Target, the KilAC domain-containing phage antirepressor protein from Paenibacillus: MSQPQKYLSTSALAKELKLQAKDLFGTLQEKGFIDRDNDNWVLTDKGKEIGGILKTHPQHGTYIAWEENIKNELTATLEENKLINATALSQHF

Starting nanobody, numbered sequentially along its chain: QVKLEESGGGSVQTGGSLRLTCAASGRLSSELAIGWFRQAPGKEREFVSGIKWSSGSTGYADSVKGRFTISRDNAKNTVDLQMNSLKPEDTAIYYCAAMLYFDGLGLPENYDYWGQGTQVTVSS

Predicted starting complex, target first:
Amino acid sequence: MSQPQKYLSTSALAKELKLQAKDLFGTLQEKGFIDRDNDNWVLTDKGKEIGGILKTHPQHGTYIAWEENIKNELTATLEENKLINATALSQHF
Amino acid sequence: QVKLEESGGGSVQTGGSLRLTCAASGRLSSELAIGWFRQAPGKEREFVSGIKWSSGSTGYADSVKGRFTISRDNAKNTVDLQMNSLKPEDTAIYYCAAMLYFDGLGLPENYDYWGQGTQVTVSS
Repeated sequence: MSQPQKYLSTSALAKELKLQAKDLFGTLQEKGFIDRDNDNWVLTDKGKEIGGILKTHPQHGTYIAWEENIKNELTATLEENKLINATALSQHF
Repeated sequence: QVKLEESGGGSVQTGGSLRLTCAASGRLSSELAIGWFRQAPGKEREFVSGIKWSSGSTGYADSVKGRFTISRDNAKNTVDLQMNSLKPEDTAIYYCAAMLYFDGLGLPENYDYWGQGTQVTVSS
């Protein structure tokens, strides 16, 4: 294994992409990867297909985490929404 | 922007109690969660307890469960951490933190705003 698999919370992923958390949550919801259930975010089957998983930790609670490579799946949408620039994303991911 | 101000820290003997308060102000949202973290010298910052603002749902680190209670006051925009049965290993700087969009309570990378910290010292 040349590189370890890394999972990031939605908020952590937003920080790595230099996005506001609300914009990333909004984009993931728009793409159908997460949905809103009362005051909780839920992972859809579509979200699981692109690398989302539900993590449960006794002290940290339950949250959605994403394989780091989800950035590749989101590049066109993020660029189209002018949230990121494709050159910046490709240089470091 | 969100501003957080901790108060209530101090020194107590083992078995004592302290109550920390986090006052939140600024642009708050229904997605808000408030967490308490602590950091002892030479150690990494660790989750203590957190609360979702809208539902009041709470989380606790195993090391404090049963001894610490987190609560909120919507009228005052404050979150309290009642710390009972304190032990020397609870000695640390305690930080209040806020996330505007709820995510995992115990992950410090999810929190965008941090207070300056308040010292808690528990002597034997």

All structures here are predicted, and the binding outcomes are computed from them rather than measured.

## Mutant 1

Problem: What happens when the binder takes Ser55 to Asn in CDR2, with Asp103 to Ile, Gly106 to Leu and Asp112 to Tyr in CDR3?

Solution: It ranks worse, with no reliable pose. Ile cannot make Asp103's side-chain hydrogen bonds at target Thr10 and Ser11, and Tyr lacks the charge that pairs Asp112 with target Lys15. Either loss may matter.

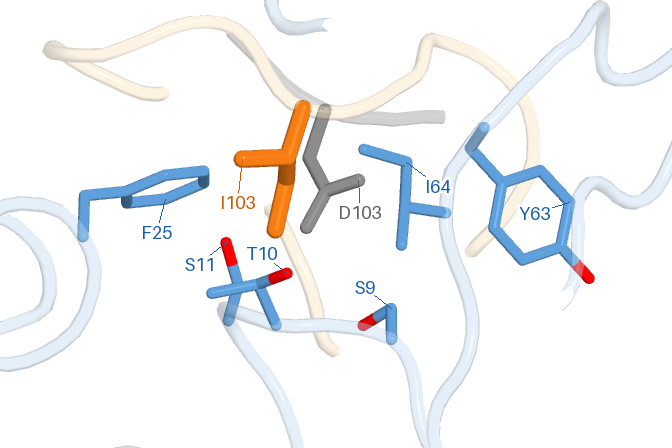
Asp103 to Ile on the earlier pose near target Thr10 and Ser11, with the old side chain gray, the new orange and the target blue. Dashes in these pictures mark polar contacts in a single prediction; a bond that most other predictions lack is treated as absent in the text.

## Mutant 2

Problem: How do Gly106 to Asp and Tyr111 to Arg fare in CDR3?

Solution: The pair ranks worse and docks uncertainly. The original residues only graze target His60 and Lys15, respectively, so lost contacts explain little.

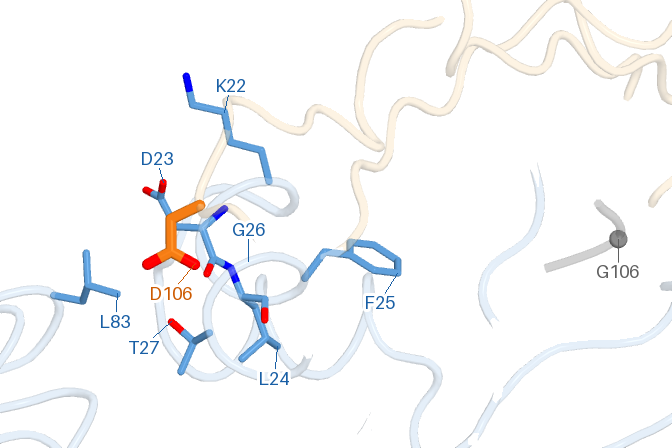
Gly106 to Asp on the earlier pose, with target Lys22, Asp23 and Phe25.

## Mutant 3

Problem: What about Tyr101 to Arg with Gly106 to Gln?

Solution: This ranks worse, without a dependable pose. Tyr101 lies against target Lys22 and Phe25, where an aromatic ring plausibly fits better than another positive charge.

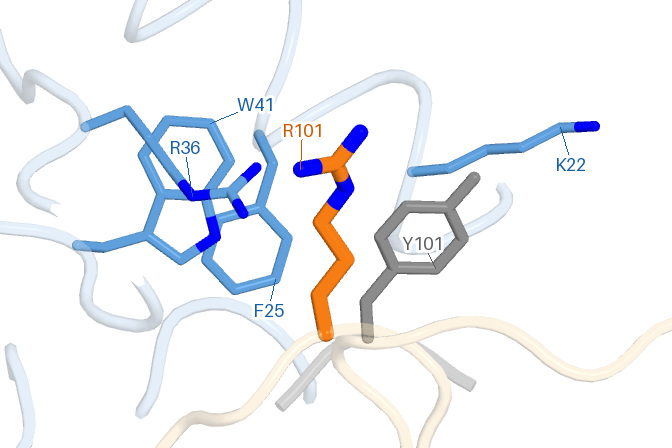
Tyr101 to Arg, with target Lys22 and Phe25.

## Mutant 4

Problem: How does CDR3 take Tyr101 to Lys, Phe102 to Tyr, Tyr111 to Pro and Asp112 to Ile?

Solution: The mutant ranks worse and cannot be placed with confidence. It gives up both the ring against target Phe25 and the salt bridge to target Lys15, while proline may also distort the loop.

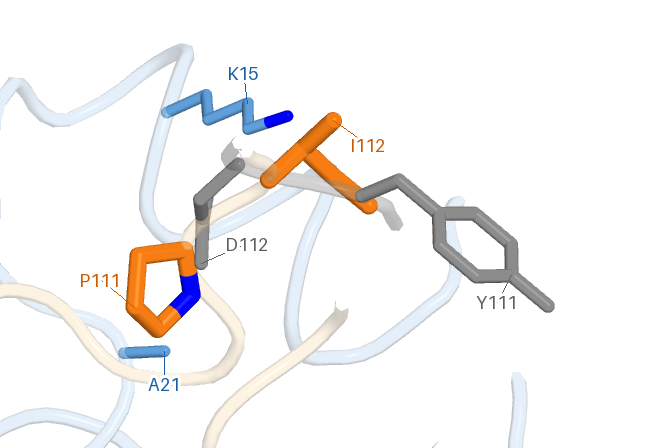
Asp112 to Ile and Tyr111 to Pro on the earlier pose, with target Lys15 and Ala21.

## Mutant 5

Problem: What follows from Glu31 to Asp and Leu32 to Pro in CDR1, Lys52 to Arg in CDR2 and Leu105 to Pro in CDR3?

Solution: A worse ranking, with no clear pose. Glu31 and Lys52 form salt bridges with target Arg36 and Asp39, and their replacements keep the charges but alter the reach. Leu105 makes a backbone hydrogen bond with target His60, which proline could disturb.

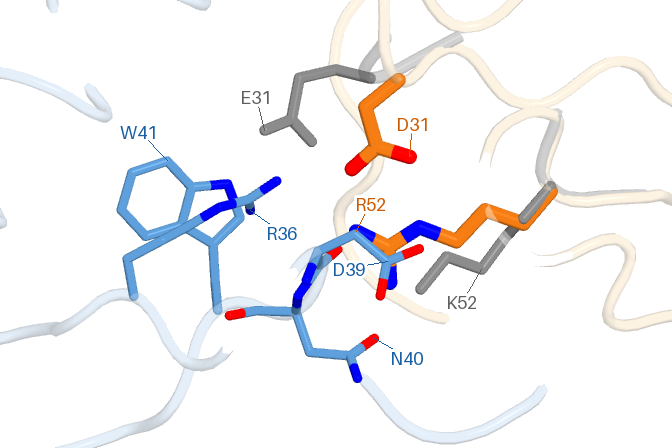
Lys52 to Arg and Glu31 to Asp on the earlier pose, with target Arg36, Asp39 and Asn40.

## Mutant 6

Problem: What do Phe102 to Tyr and Leu105 to Asn do together?

Solution: They rank worse, leaving the pose uncertain. Phe102 only brushes target Phe25 and Trp41, and Asn could in principle keep the backbone bond to target His60, so the cause is unclear.

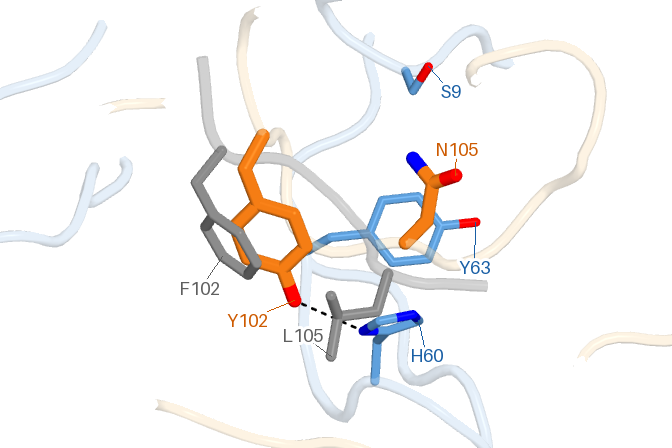
Phe102 to Tyr and Leu105 to Asn, with target His60 and Tyr63.

## Mutant 7

Problem: Where do Ser55 to Asn, Tyr101 to Thr, Leu105 to His and Tyr111 to Asp leave the binder?

Solution: It ranks worse and lacks a trustworthy pose. Thr is probably too small to cover target Lys22 and Phe25 as Tyr101 does, though the other substitutions may contribute.

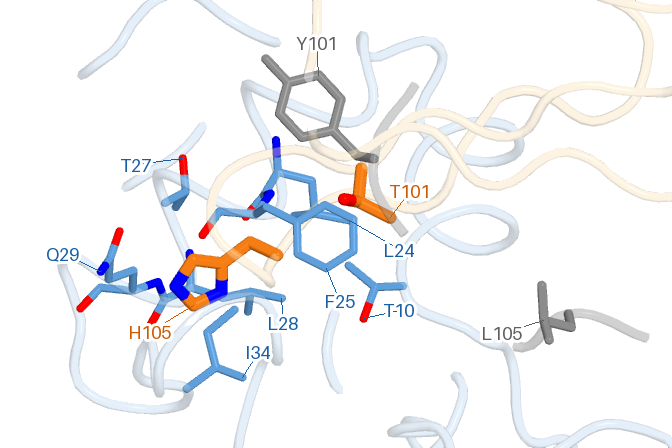
Tyr101 to Thr and Leu105 to His on the earlier pose, with target Thr10, Leu24 and Phe25.

## Mutant 8

Problem: How does Glu31 to Asn perform with Leu105 to Phe?

Solution: It ranks worse, with no settled pose, so the starting sequence remains the working design. Neutral Asn cannot form Glu31's salt bridge to target Arg36, but replacing Leu105 could equally be responsible.

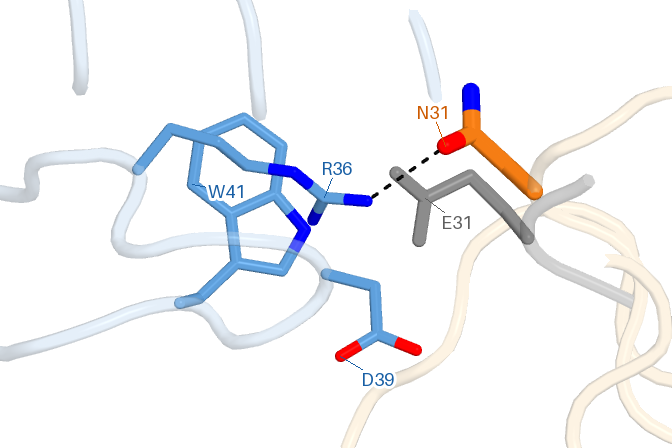
Glu31 to Asn, with target Arg36, Asp39 and Trp41.

## Mutant 9

Problem: What comes of Leu100 to Gln and Gly104 to Val in CDR3?

Solution: The mutant ranks far better and becomes the working design. Gly104 only skims target His60 and Tyr63, whereas Val packs against the Tyr63 ring. Binder Phe102 gains contact with target Arg36 and Asp39, and binder Ser57 hydrogen-bonds to that Asp39. The small hydrophobic side chain is the likelier cause, since position 100 makes no lasting contact before or after, but neither substitution is tested alone.

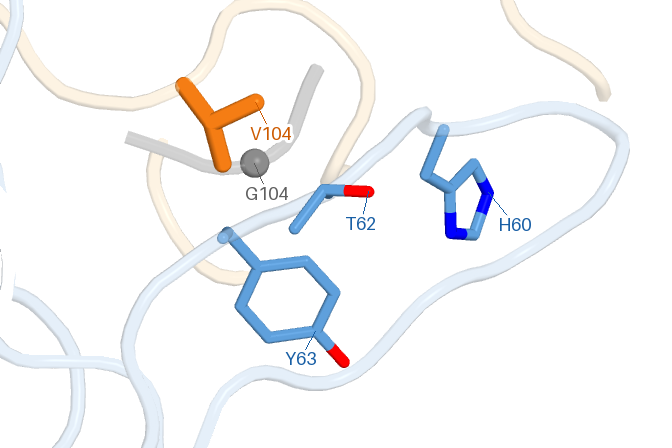
Gly104 to Val, with target His60, Thr62 and Tyr63.

## Mutant 10

Problem: What is the effect of Glu109 to Arg with Asn110 to Asp in CDR3?

Solution: It ranks worse than the working design. Position 109 keeps its backbone bond to target Lys15, and 110 its contacts with target Ser9 and Ser11. However, binder Asp103 loses packing and a hydrogen bond at target Ser11, and binder Phe102 leaves target Trp41, suggesting an indirect cost.

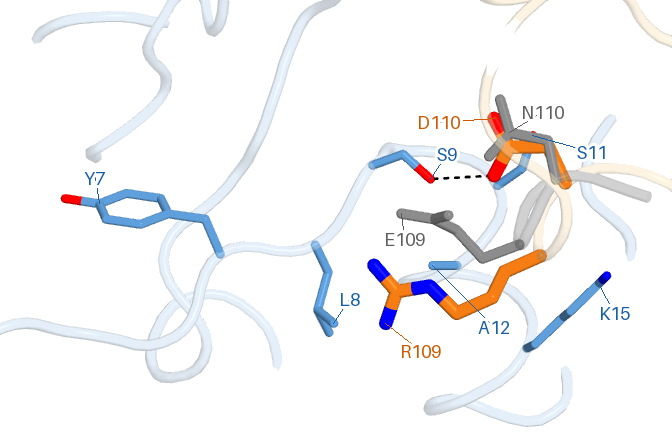
Asn110 to Asp and Glu109 to Arg, with target Ser9, Ser11 and Lys15.

## Mutant 11

Problem: How do Asp103 to Trp and Val104 to Tyr compare?

Solution: They rank far worse, with no credible pose. Asp103 hydrogen-bonds to target Ser11 and Val104 rests on target Tyr63. Two large rings probably crowd this patch, besides removing the carboxylate.

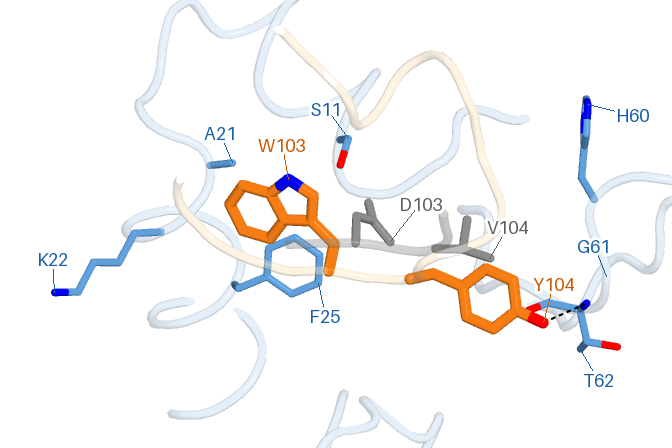
Asp103 to Trp and Val104 to Tyr, with target Ser11, Phe25 and His60.

## Mutant 12

Problem: What results from Ser55 to Asp and Tyr111 to Asn?

Solution: The binder ranks far worse and docks unreliably. In the working design Ser55 hydrogen-bonds to target Asp39, which would likely repel another acid. Tyr111 has only slight contact with target Lys15, but may support the loop.

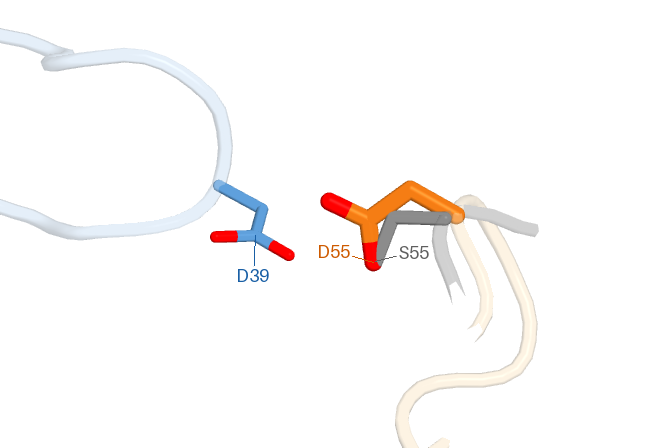
Ser55 to Asp on the earlier pose, with target Asp39.

## Mutant 13

Problem: How does Glu31 to Gly combine with Asn110 to Asp?

Solution: The combination ranks far worse. Position 31 has no stable contact before or after, and Asp110 keeps Asn's contacts. Binder Asp103 gains target Trp41, but binder Ser57, Tyr101 and Phe102 lose target Asp39, Trp41 and Arg36, respectively. A more flexible CDR1 might shift the neighboring loops.

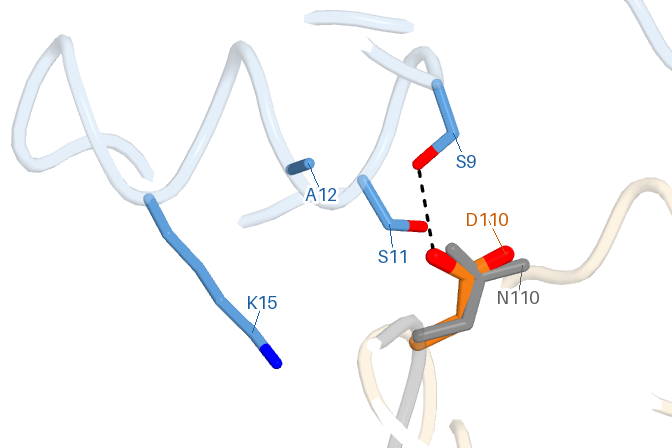
Asn110 to Asp, with target Ser9 and Ser11.

## Mutant 14

Problem: What happens with Leu32 to Pro and Glu109 to Arg?

Solution: This ranks better and is the new working design. Arg109 keeps the backbone bond to target Lys15, while adding packing on target Ala12 and a salt bridge to target Glu16. Position 32 makes no steady contact either way. Charge pairing plausibly helps, but seems to depend on context, since Arg109 forms no such bridge in mutant 10.

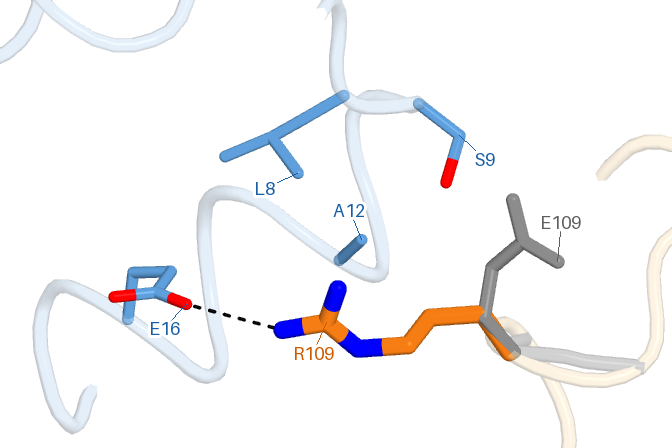
Glu109 to Arg, with target Ala12 and Glu16.

## Mutant 15

Problem: Where does Phe102 to Tyr with Asn110 to Asp rank?

Solution: Far worse. Phe102 packs against target Arg36, Asp39 and Trp41, but Tyr retains only Asp39, perhaps because its hydroxyl fits poorly. Asp110 keeps Asn's contacts, while binder Asp103 loses its hold on target Ser11.

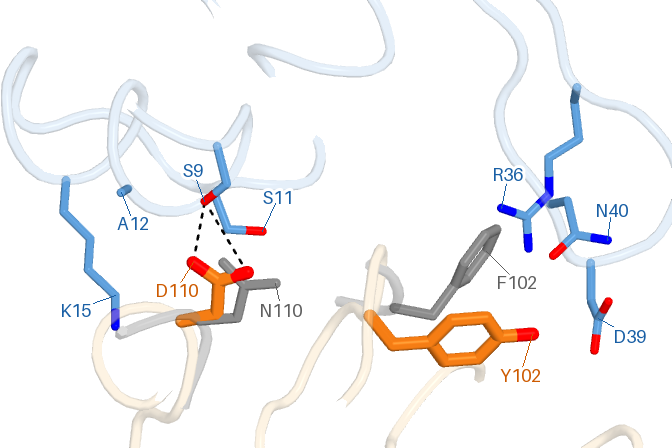
Phe102 to Tyr and Asn110 to Asp, with target Ser11, Arg36 and Asp39.

## Mutant 16

Problem: What about Glu31 to Ser, Tyr101 to Leu, Val104 to Ile and Asn110 to Asp?

Solution: These rank far worse, and no firm pose emerges. Ser cannot keep the working design's salt bridge from Glu31 to target Arg36. Leu lacks the flat ring that Tyr101 lays on target Lys22, Phe25 and Trp41. No single cause can be separated.

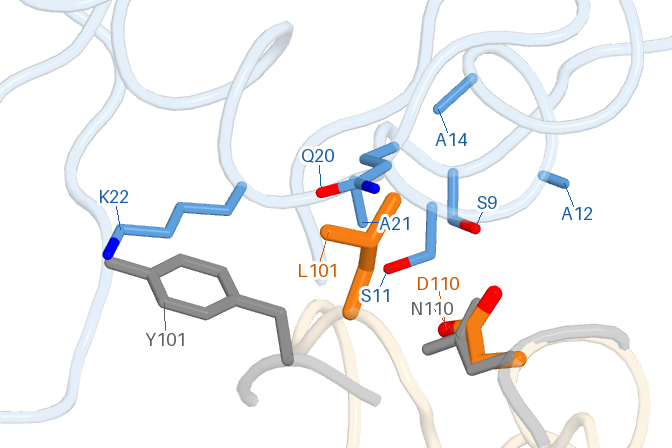
Tyr101 to Leu and Asn110 to Asp on the earlier pose, with target Ser11, Ala21 and Lys22.

## Mutant 17

Problem: How do Glu31 to Asp, Lys52 to Arg, Gln100 to Thr and Asn110 to Asp fare?

Solution: The mutant ranks better and takes over as the working design. Binder Asp103 gains a hydrogen bond to the backbone of target Thr10, Asp110 keeps Asn's contacts, and position 100 still has no steady partner.

Asp31 loses the salt bridge to target Arg36, and Arg52 sits near that like charge. Of Lys52's contacts with target Asp39 and Asn40, only the bond to the Asp39 backbone survives, and binder Ser55 and Ser57 also release Asp39. The contacts do not readily explain the gain.

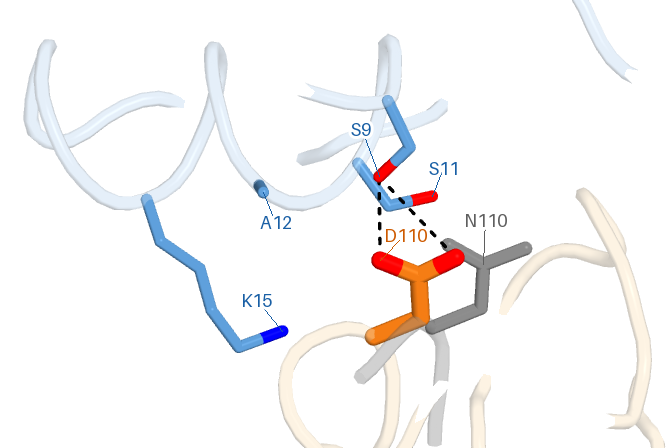
Asn110 to Asp, with target Ser9, Ser11 and Ala12.

## What the predictions favor

The best design overall combines mutants 9, 14 and 17: QVKLEESGGGSVQTGGSLRLTCAASGRLSSDPAIGWFRQAPGKEREFVSGIRWSSGSTGYADSVKGRFTISRDNAKNTVDLQMNSLKPEDTAIYYCAAMTYFDVLGLPRDYDYWGQGTQVTVSS

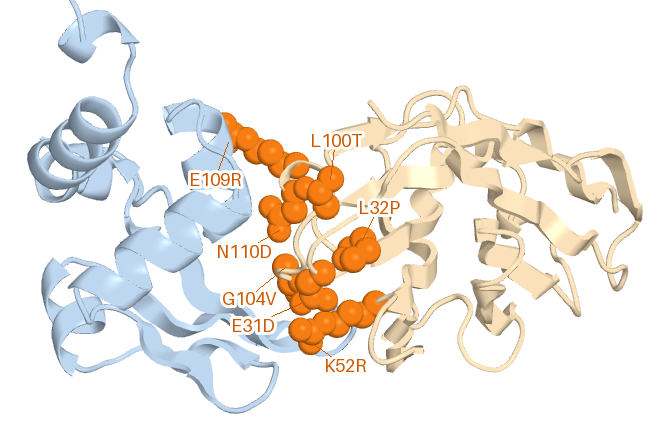
The final complex, with the target pale blue, the binder pale orange and side chains that differ from the start as orange spheres.

This design ranks far better than the start, with a moderately confident predicted interface carried mostly by CDR3. The predictions favor an aromatic Tyr101 against target Ala21, Lys22 and Phe25, and a small acidic Asp103 bonding to target Thr10 and Ser11. A compact hydrophobic Val104 meets target His60, Gly61 and Tyr63, with binder Leu107 also on that ring. Charges pair binder Arg109 with target Glu16 and binder Asp112 with target Lys15, while Asn or Asp at 110 bonds to target Ser9.

The predictions disfavor mutants that put large rings at 103 and 104, an acid at 55 or Tyr at 102, or that replace Tyr101, Leu105, Gly106 or Tyr111. Because substitutions always come in groups, these cautions are inferences, and Asp110, present in both worse mutants and the best design, shows how much context can matter.